Biochemist: The target is platelet-activating factor acetylhydrolase IB subunit alpha1, and the binder is a nanobody.

Target sequence: MSEDSNPAASPTPCQDIQGDGRWMSLHNRFVSDSKGKEPDVLFVGDSLVQLLHEFEVWRKLFSPLHALNFGVGGDATQHVLWRLINGELDYINPKVVVLWVGTNNHGHTPEQICGGIMAIINVIHQKLPHAHTLVLVSYLSSYLSVTILKQEIKNSTIYYYFKIIQIISSYK

Starting nanobody: EVQLVESGGGLVQAGESLRLSCAASGSISRNYVMGWYRQPPGKQREGVAAIVPNGMTIYAESVKGRFAISKANAKNTVYLQMNSLRPEDTAVYYCKVDEGTYHYWGQGTQVTVSS

The two are predicted to dock like this:
Amino acid sequence: MSEDSNPAASPTPCQDIQGDGRWMSLHNRFVSDSKGKEPDVLFVGDSLVQLLHEFEVWRKLFSPLHALNFGVGGDATQHVLWRLINGELDYINPKVVVLWVGTNNHGHTPEQICGGIMAIINVIHQKLPHAHTLVLVSYLSSYLSVTILKQEIKNSTIYYYFKIIQIISSYK
Amino acid sequence: EVQLVESGGGLVQAGESLRLSCAASGSISRNYVMGWYRQPPGKQREGVAAIVPNGMTIYAESVKGRFAISKANAKNTVYLQMNSLRPEDTAVYYCKVDEGTYHYWGQGTQVTVSS
């Protein structure tokens, strides 16, 4: 399926139905936050990523990994794609990017969602060619699975992968 | 606008159970996250449990195995079953609903657990 025919892979800002600019303001905050930080791990996604930041697990387990959280509630793949193209990756050089998105792609087929996730991975690879991307997938079963898609893990990043997988695997 | 009403708090002895409920009213889409947060005396508010639209739940490590979050979709109501309560669970408990980028909070219900 071509990228031009797949709405899940077409970078789209979230529609501002309420007229208050809340989604864009959060995106702009993430861009601003990135300018003063040197994260080793970046989390990107929707409500699932955002919730990690709101629980003690973030402070205790992910902050010591120098992790940065770009979770936006309600985002679909095309919204995450837009944010990453429009500045959220421009000032950081993380070793690992954790991507967790797809449950909000209402009306999209599994093939379209997969295409959207692949488009995001390609943007991450282009802008952060030395980062390893860890993709988390949530399906009907509510179980997490982890896919290491394309890269050999260097010794210096194996610790972050293993630690992140252990922590995330404890969630149901 | 969404309004949230919590109930079920109170004073109990260590080891006992309480069930909190939170009813949401107003216009809410089906794609919302509901959760419980608590603020212990003199401390910052912290997440306790959340349930996302696909049914996945998240718990604070300190409450896993003792607390259970559930929802009644027909009533727009979320419950927190709190078993084996400890004095450390003493806090004001808040219901939260996240709909997209919008966050709605209840006014809170006190839970006090004595030794």
């Amino acid at each position: 399926m071509s990228e031009d025919s797949n709405p899940a892979a077409s970078p789209t800002p979230c529609q501002d139905i309420q007229g208050d600019g809340r989604w864009m303001s959060l995106h702009n905050r993430f861009v601003s936050d990135s300018k003063g930080k040197e994260p080793d791990v970046l989390f990107v996604g929707d409500s699932l990523v955002q919730l990690l930041h709101e629980f003690e697990v973030w402070r205790k387990l992910f902050s010591p990994l120098h992790a940065l959280n770009f979770g936006v509630g309600g985002d679909a793949t095309q919204h995450v794609l837009w944010r990453l193209i429009n500045g959220e990756l421009d000032y950081i050089n993380p070793k690992v990017v954790v991507l967790w998105v797809g449950t909000n792609n209402h009306g999209h087929t599994p093939e379209q969602i997969c295409g959207g996730i692949m488009a995001i991975i390609n943007v991450i690879h282009q802008k952060l060619p030395h980062a390893h991307t860890l993709v988390l997938v949530s399906y009907l079963s509510s179980y997490l699975s982890v896919t290491i898609l394309k890269q050999e893990i260097k010794n210096s990043t194996i610790y972050y992968y293993f630690k992140i997988i252990q922590i995330i695997s404890s969630y149901k | 606008e969404v309004q949230l009403v919590e109930s079920g708090g109170g004073l109990v002895q260590a080891g006992e159970s309480l069930r909190l409920s939170c009813a949401a009213s107003g216009s809410i889409s089906r794609n919302y996250v509901m959760g419980w947060y608590r603020q212990p005396p003199g401390k910052q508010r912290e997440g306790v449990a959340a349930i996302v639209p696909n049914g996945m739940t998240i718990y604070a490590e300190s409450v896993k195995g003792r607390f259970a979050i559930s929802k009644a979709n027909a009533k727009n109501t979320v419950y927190l079953q709190m078993n084996s309560l400890r004095p450390e669970d003493t806090a004001v408990y808040y219901c939260k609903v996240d709909e997209g980028t919008y966050h709605y909070w209840g006014q809170g219900t006190q839970v006090t657990v004595s030794s």

Where is the site?

Structural biologist: It spans target helices bearing R22, W23, L48, L51, E54, E56 and Y171, and loops bearing D20, F55, G73 and G74. Numbering is sequential along each chain, without an antibody scheme. Every structure and effect here is predicted, and none is measured.

Biochemist: What does G100I do in the binder's CDR3?

Structural biologist: It is predicted to impair binding severely. The glycine only grazes target G73 and G74, and with isoleucine no reliable pose emerges. There may be little room for a side chain.

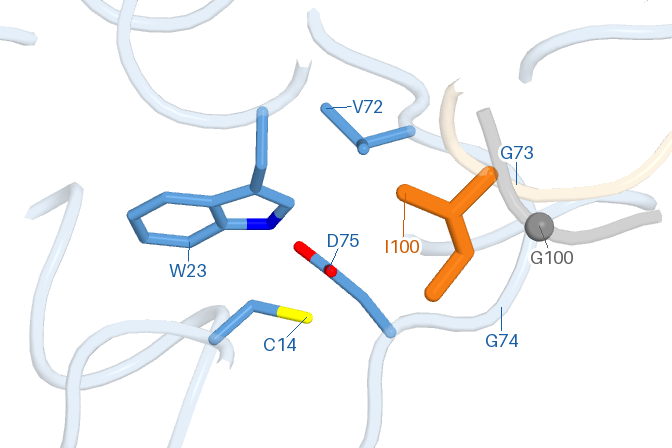
G100I, overlaid on the earlier pose near target G73 and G74, with the old side chain gray, the new one orange and target residues blue. These views use one predicted model apiece and draw its polar contacts as dashes; the text counts only contacts that most of the models share.

Biochemist: And I58E, in CDR2?

Structural biologist: That is predicted to diminish binding sharply. The isoleucine rests against target L51, F55 and Y171, while the glutamate variant has no dependable pose. Burying a charge in that hydrophobic patch is probably costly.

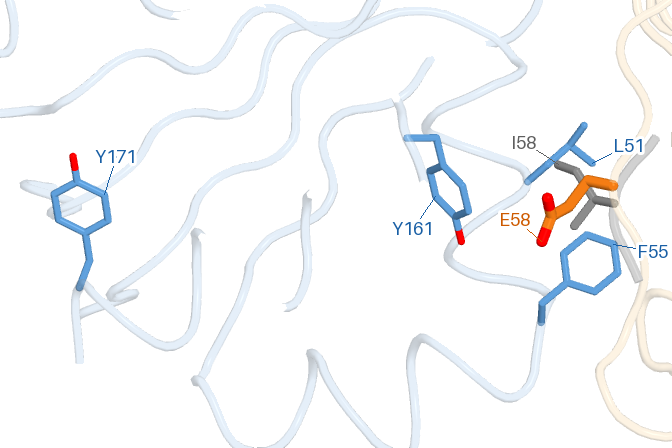
I58E with target L51, F55 and Y171.

Biochemist: What about N54D+K96H+Y102F, across CDR2 and CDR3?

Structural biologist: Together they are predicted to impair binding greatly, leaving the pose uncertain. Binder N54 hardly reaches the target, but K96 forms a salt bridge with target E54, and Y102 hydrogen-bonds to target D20. Histidine is shorter than lysine and mostly neutral, and phenylalanine lacks the hydroxyl, though no single substitution can be blamed.

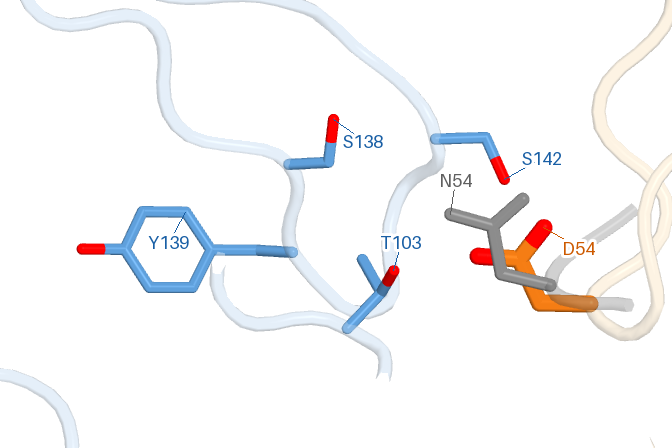
N54D, overlaid on the earlier pose near target T103, S138 and Y139.

Biochemist: How does R30P+N31T+V33I fare in CDR1?

Structural biologist: It is predicted to improve binding and becomes the best design so far. Position 30 makes no lasting contact either way, and T31 gives up the asparagine's hydrogen bond to target H106. The larger I33 keeps target L51 and adds S47. Elsewhere, binder Y37 packs against target E54, and E61 and S62 gain backbone hydrogen bonds to target E56, while T101 loses target W23. Fuller packing may help, but the three share the credit.

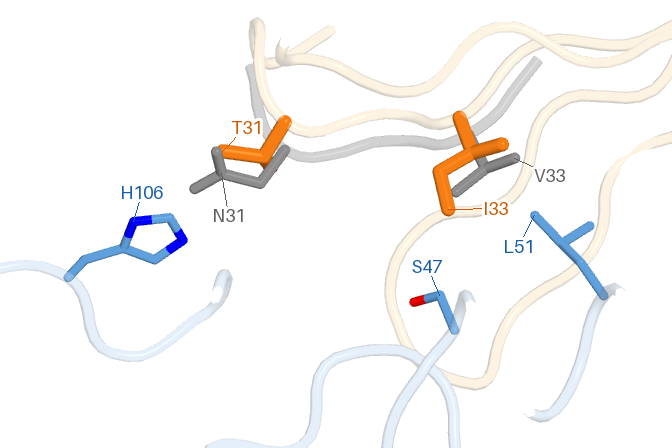
V33I and N31T with target S47, L51 and H106.

Biochemist: With those carried forward, what does G100F do?

Structural biologist: It is predicted to diminish binding greatly. The ring reaches target C14 and G74, where glycine scarcely touches anything, so added contact does not explain the result. The loop may need glycine's flexibility or small size.

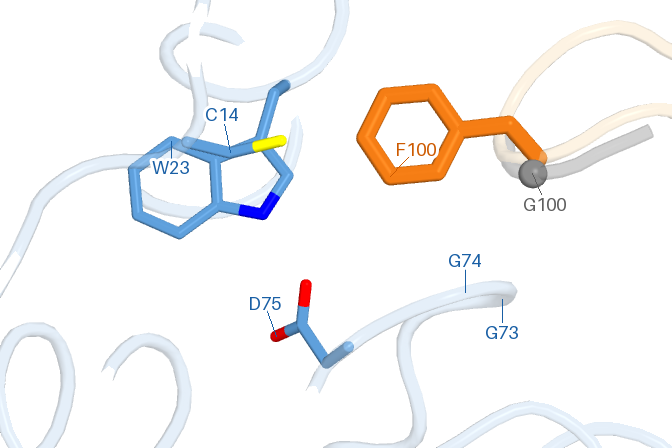
G100F with target C14, G73 and G74.

Biochemist: And its neighbor, with T101W?

Structural biologist: Tryptophan is predicted to impair binding heavily. The threonine sits against target R22 and L26, and the variant finds no convincing pose. The indole is plausibly too bulky.

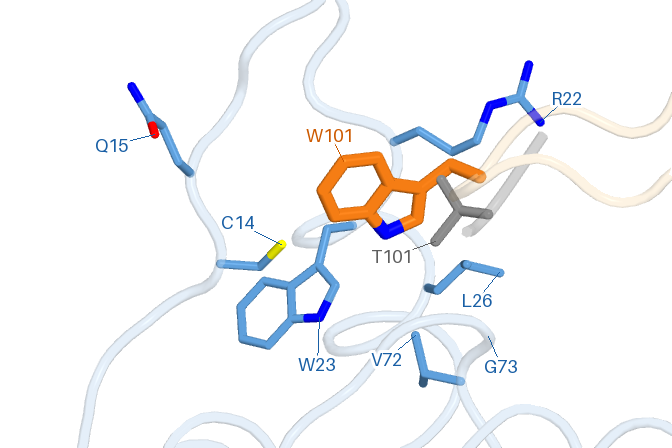
T101W, overlaid on the earlier pose near target R22, W23 and L26.

Biochemist: What happens with V52Y in CDR2?

Structural biologist: It is predicted to diminish binding steeply. Valine makes a compact hydrophobic contact with target L48, whereas tyrosine yields no trustworthy pose, perhaps because its ring crowds that helix.

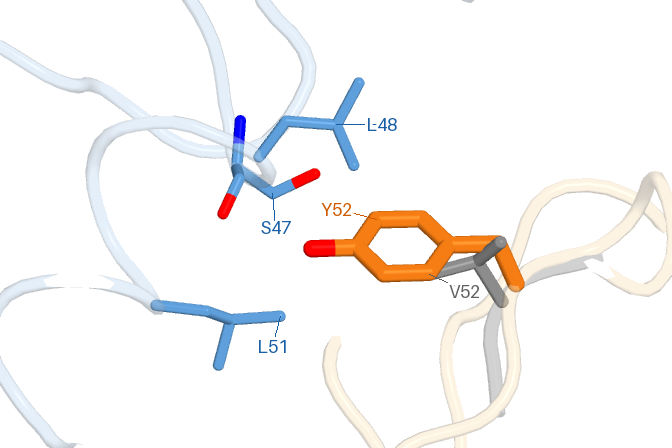
V52Y with target S47, L48 and L51.

Biochemist: What about T101D?

Structural biologist: That is predicted to impair binding severely. Threonine's packing against target R22 and L26 gives way to an uncertain pose. An arginine nearby might seem to invite an acid, but this spot probably favors nonpolar contact.

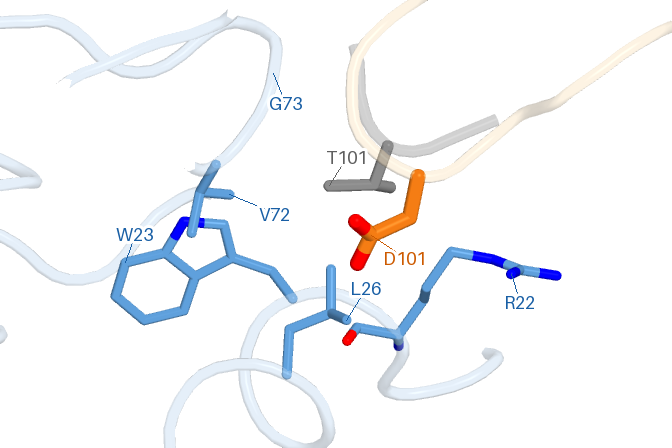
T101D, overlaid on the earlier pose near target R22, W23 and L26.

Biochemist: And Y102D, also in CDR3?

Structural biologist: It too is predicted to diminish binding sharply, with no reliable pose. The tyrosine lies against target Q18, D20 and R22 and hydrogen-bonds to D20. Aspartate removes the ring and would bring a negative charge toward another.

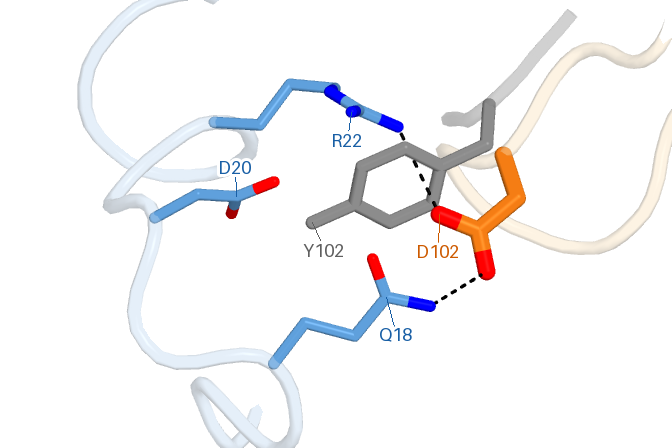
Y102D with target Q18, D20 and R22.

Biochemist: What does T101A do?

Structural biologist: Alanine is predicted to impair binding greatly. It keeps threonine's contact with target R22 but loses L26, which suggests that a methyl group fills too little space.

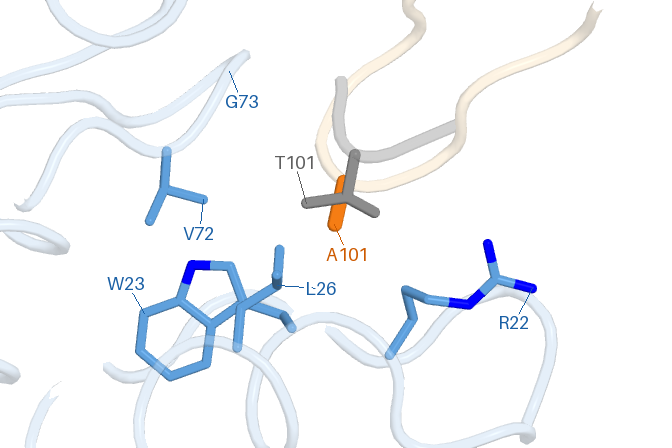
T101A with target R22, W23 and L26.

Biochemist: How about I58M, back in CDR2?

Structural biologist: Methionine is predicted to boost binding, so this variant is now the best design so far. It retains target L51 and F55 and picks up L52, while the Y171 contact drops out in this model. Binder N54 also gains target Y139. A flexible, unbranched hydrophobic chain may fit the patch more closely.

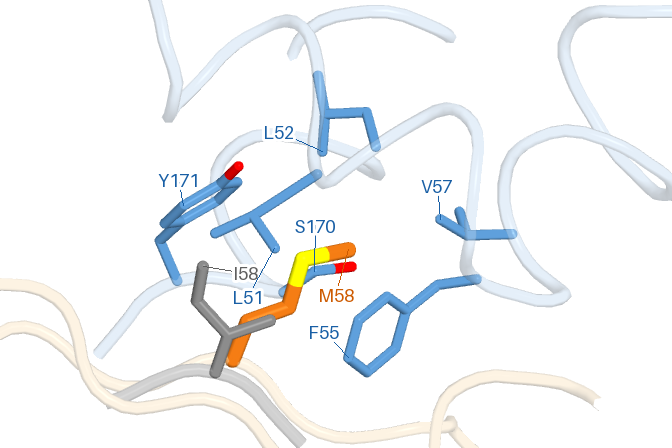
I58M with target L51, L52, F55 and Y171.

Biochemist: On that background, what about T31Y+D98G+T101S?

Structural biologist: The combination is predicted to diminish binding greatly. T31's faint contact with target H106 disappears. G98 removes a negative charge near target E54, but S101 merely brushes target L26 and R29, where threonine packs against R22 and L26. The pose shifts: binder Y102 gains a hydrogen bond to target S25, while the backbone bonds to target E56 and the Y139 contact vanish. The individual effects cannot be separated.

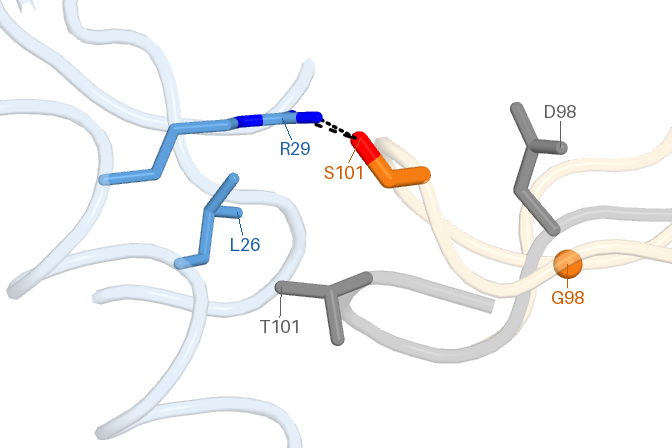
T101S and D98G near target L26 and R29, with the old binder overlaid on the new pose.

Biochemist: And G100Y?

Structural biologist: It is predicted to impair binding. Tyrosine presses on target G74, which glycine only skims, and binder N54 loses target Y139. As with isoleucine and phenylalanine, bulk seems unwelcome here.

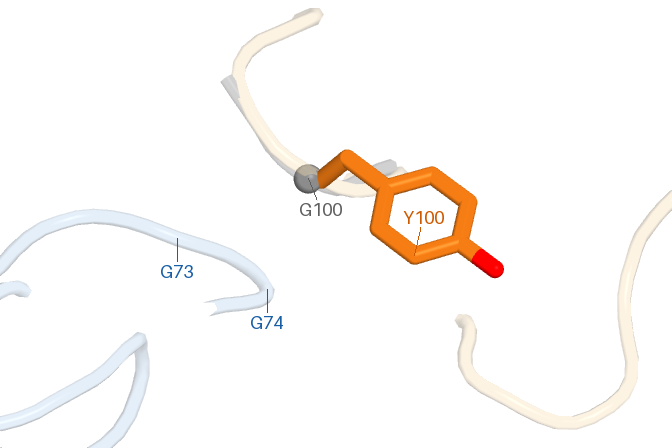
G100Y with target G73 and G74.

Biochemist: What does T101I do?

Structural biologist: Isoleucine is predicted to improve binding and joins the best design so far. It keeps target R22 and trades L26 for W23. Binder E46 gains packing against target E56, while N54 loses target Y139. Isoleucine is beta-branched like threonine but wholly nonpolar, which likely suits the tryptophan and the arginine's aliphatic stem.

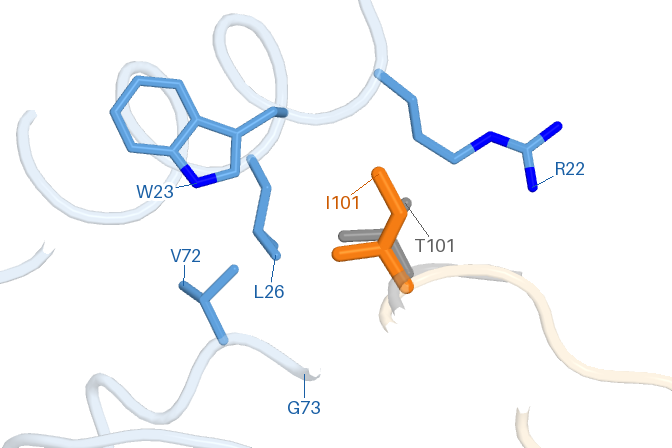
T101I with target R22, W23 and L26.

Biochemist: With I101 in place, how does M58Y fare?

Structural biologist: It is predicted to diminish binding. In the best design so far, methionine nestles against target L51, L52, F55 and Y171. Tyrosine makes only glancing contact with target L48, F55 and W100, so the rigid ring apparently cannot settle into the same space.

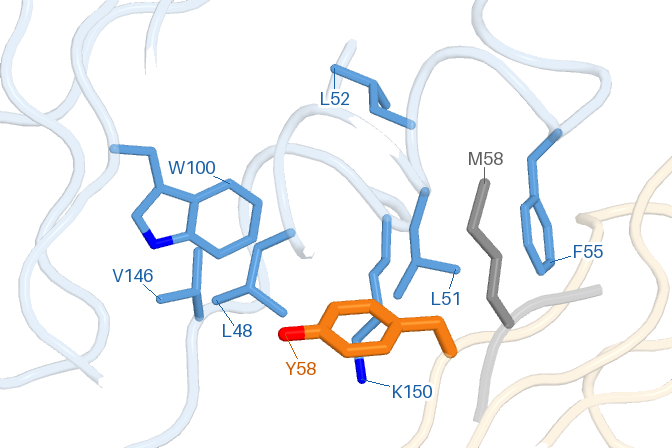
M58Y with target L48, L51, L52, F55 and W100.

Biochemist: And I101D?

Structural biologist: That is predicted to impair binding severely. Aspartate keeps target R22, touches G73 and hydrogen-bonds to its backbone, but loses W23, and binder E46 no longer packs against target E56. One hydrogen bond probably cannot repay the lost hydrophobic contact and the cost of burying a charge.

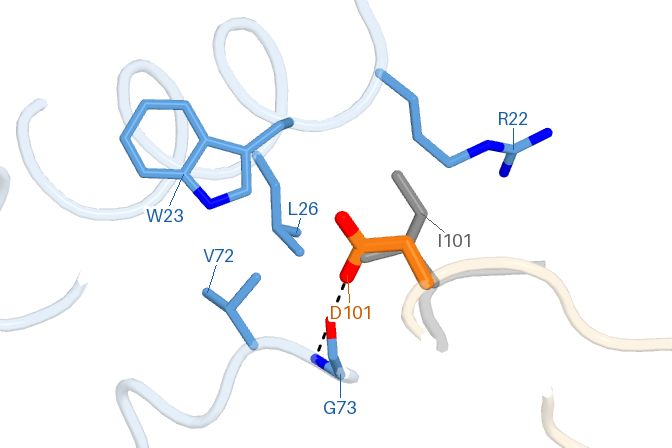
I101D with target R22, W23 and G73.

Biochemist: Which design is best overall?

Structural biologist: The one carrying R30P+N31T+V33I+I58M+T101I. It is predicted to improve binding greatly over the start, and its interface is modelled with confidence.

Final nanobody: EVQLVESGGGLVQAGESLRLSCAASGSISPTYIMGWYRQPPGKQREGVAAIVPNGMTMYAESVKGRFAISKANAKNTVYLQMNSLRPEDTAVYYCKVDEGIYHYWGQGTQVTVSS

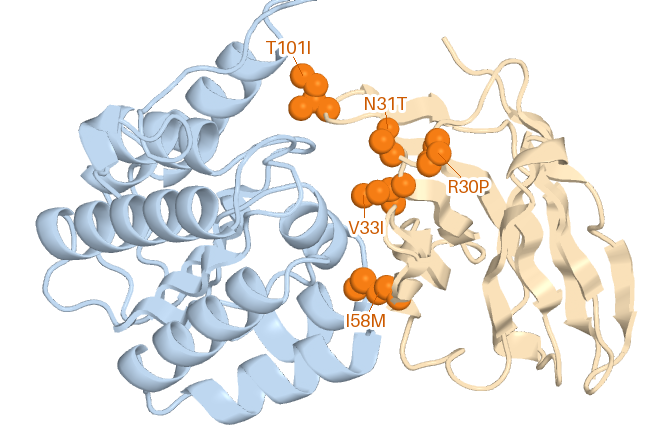
The final complex, with the target pale blue, the binder pale orange and side chains that differ from the start as orange spheres.

Biochemist: So what does this target want from a binder?

Structural biologist: The predictions favor nonpolar side chains of the right shape on two patches. On the first, binder M58 covers target L51, L52, F55 and Y171, flanked by small A50 and compact V52, which meets target L48. On the second, branched I101 meets target R22 and W23, and Y102 offers a ring and a hydrogen bond to target D20.

Polar contacts complete the modelled interface, though none is tested alone. Binder Y37 and K96 engage target E54, E61 and S62 bond through their backbones to target E56, and E46 pairs with target R59. The CDR1 substitutions are supported only as a set.

The predictions favor keeping glycine at binder position 100, and avoiding acids at 58, 101 and 102, tyrosine at 52 and 58, and anything as small as alanine or as large as tryptophan at 101.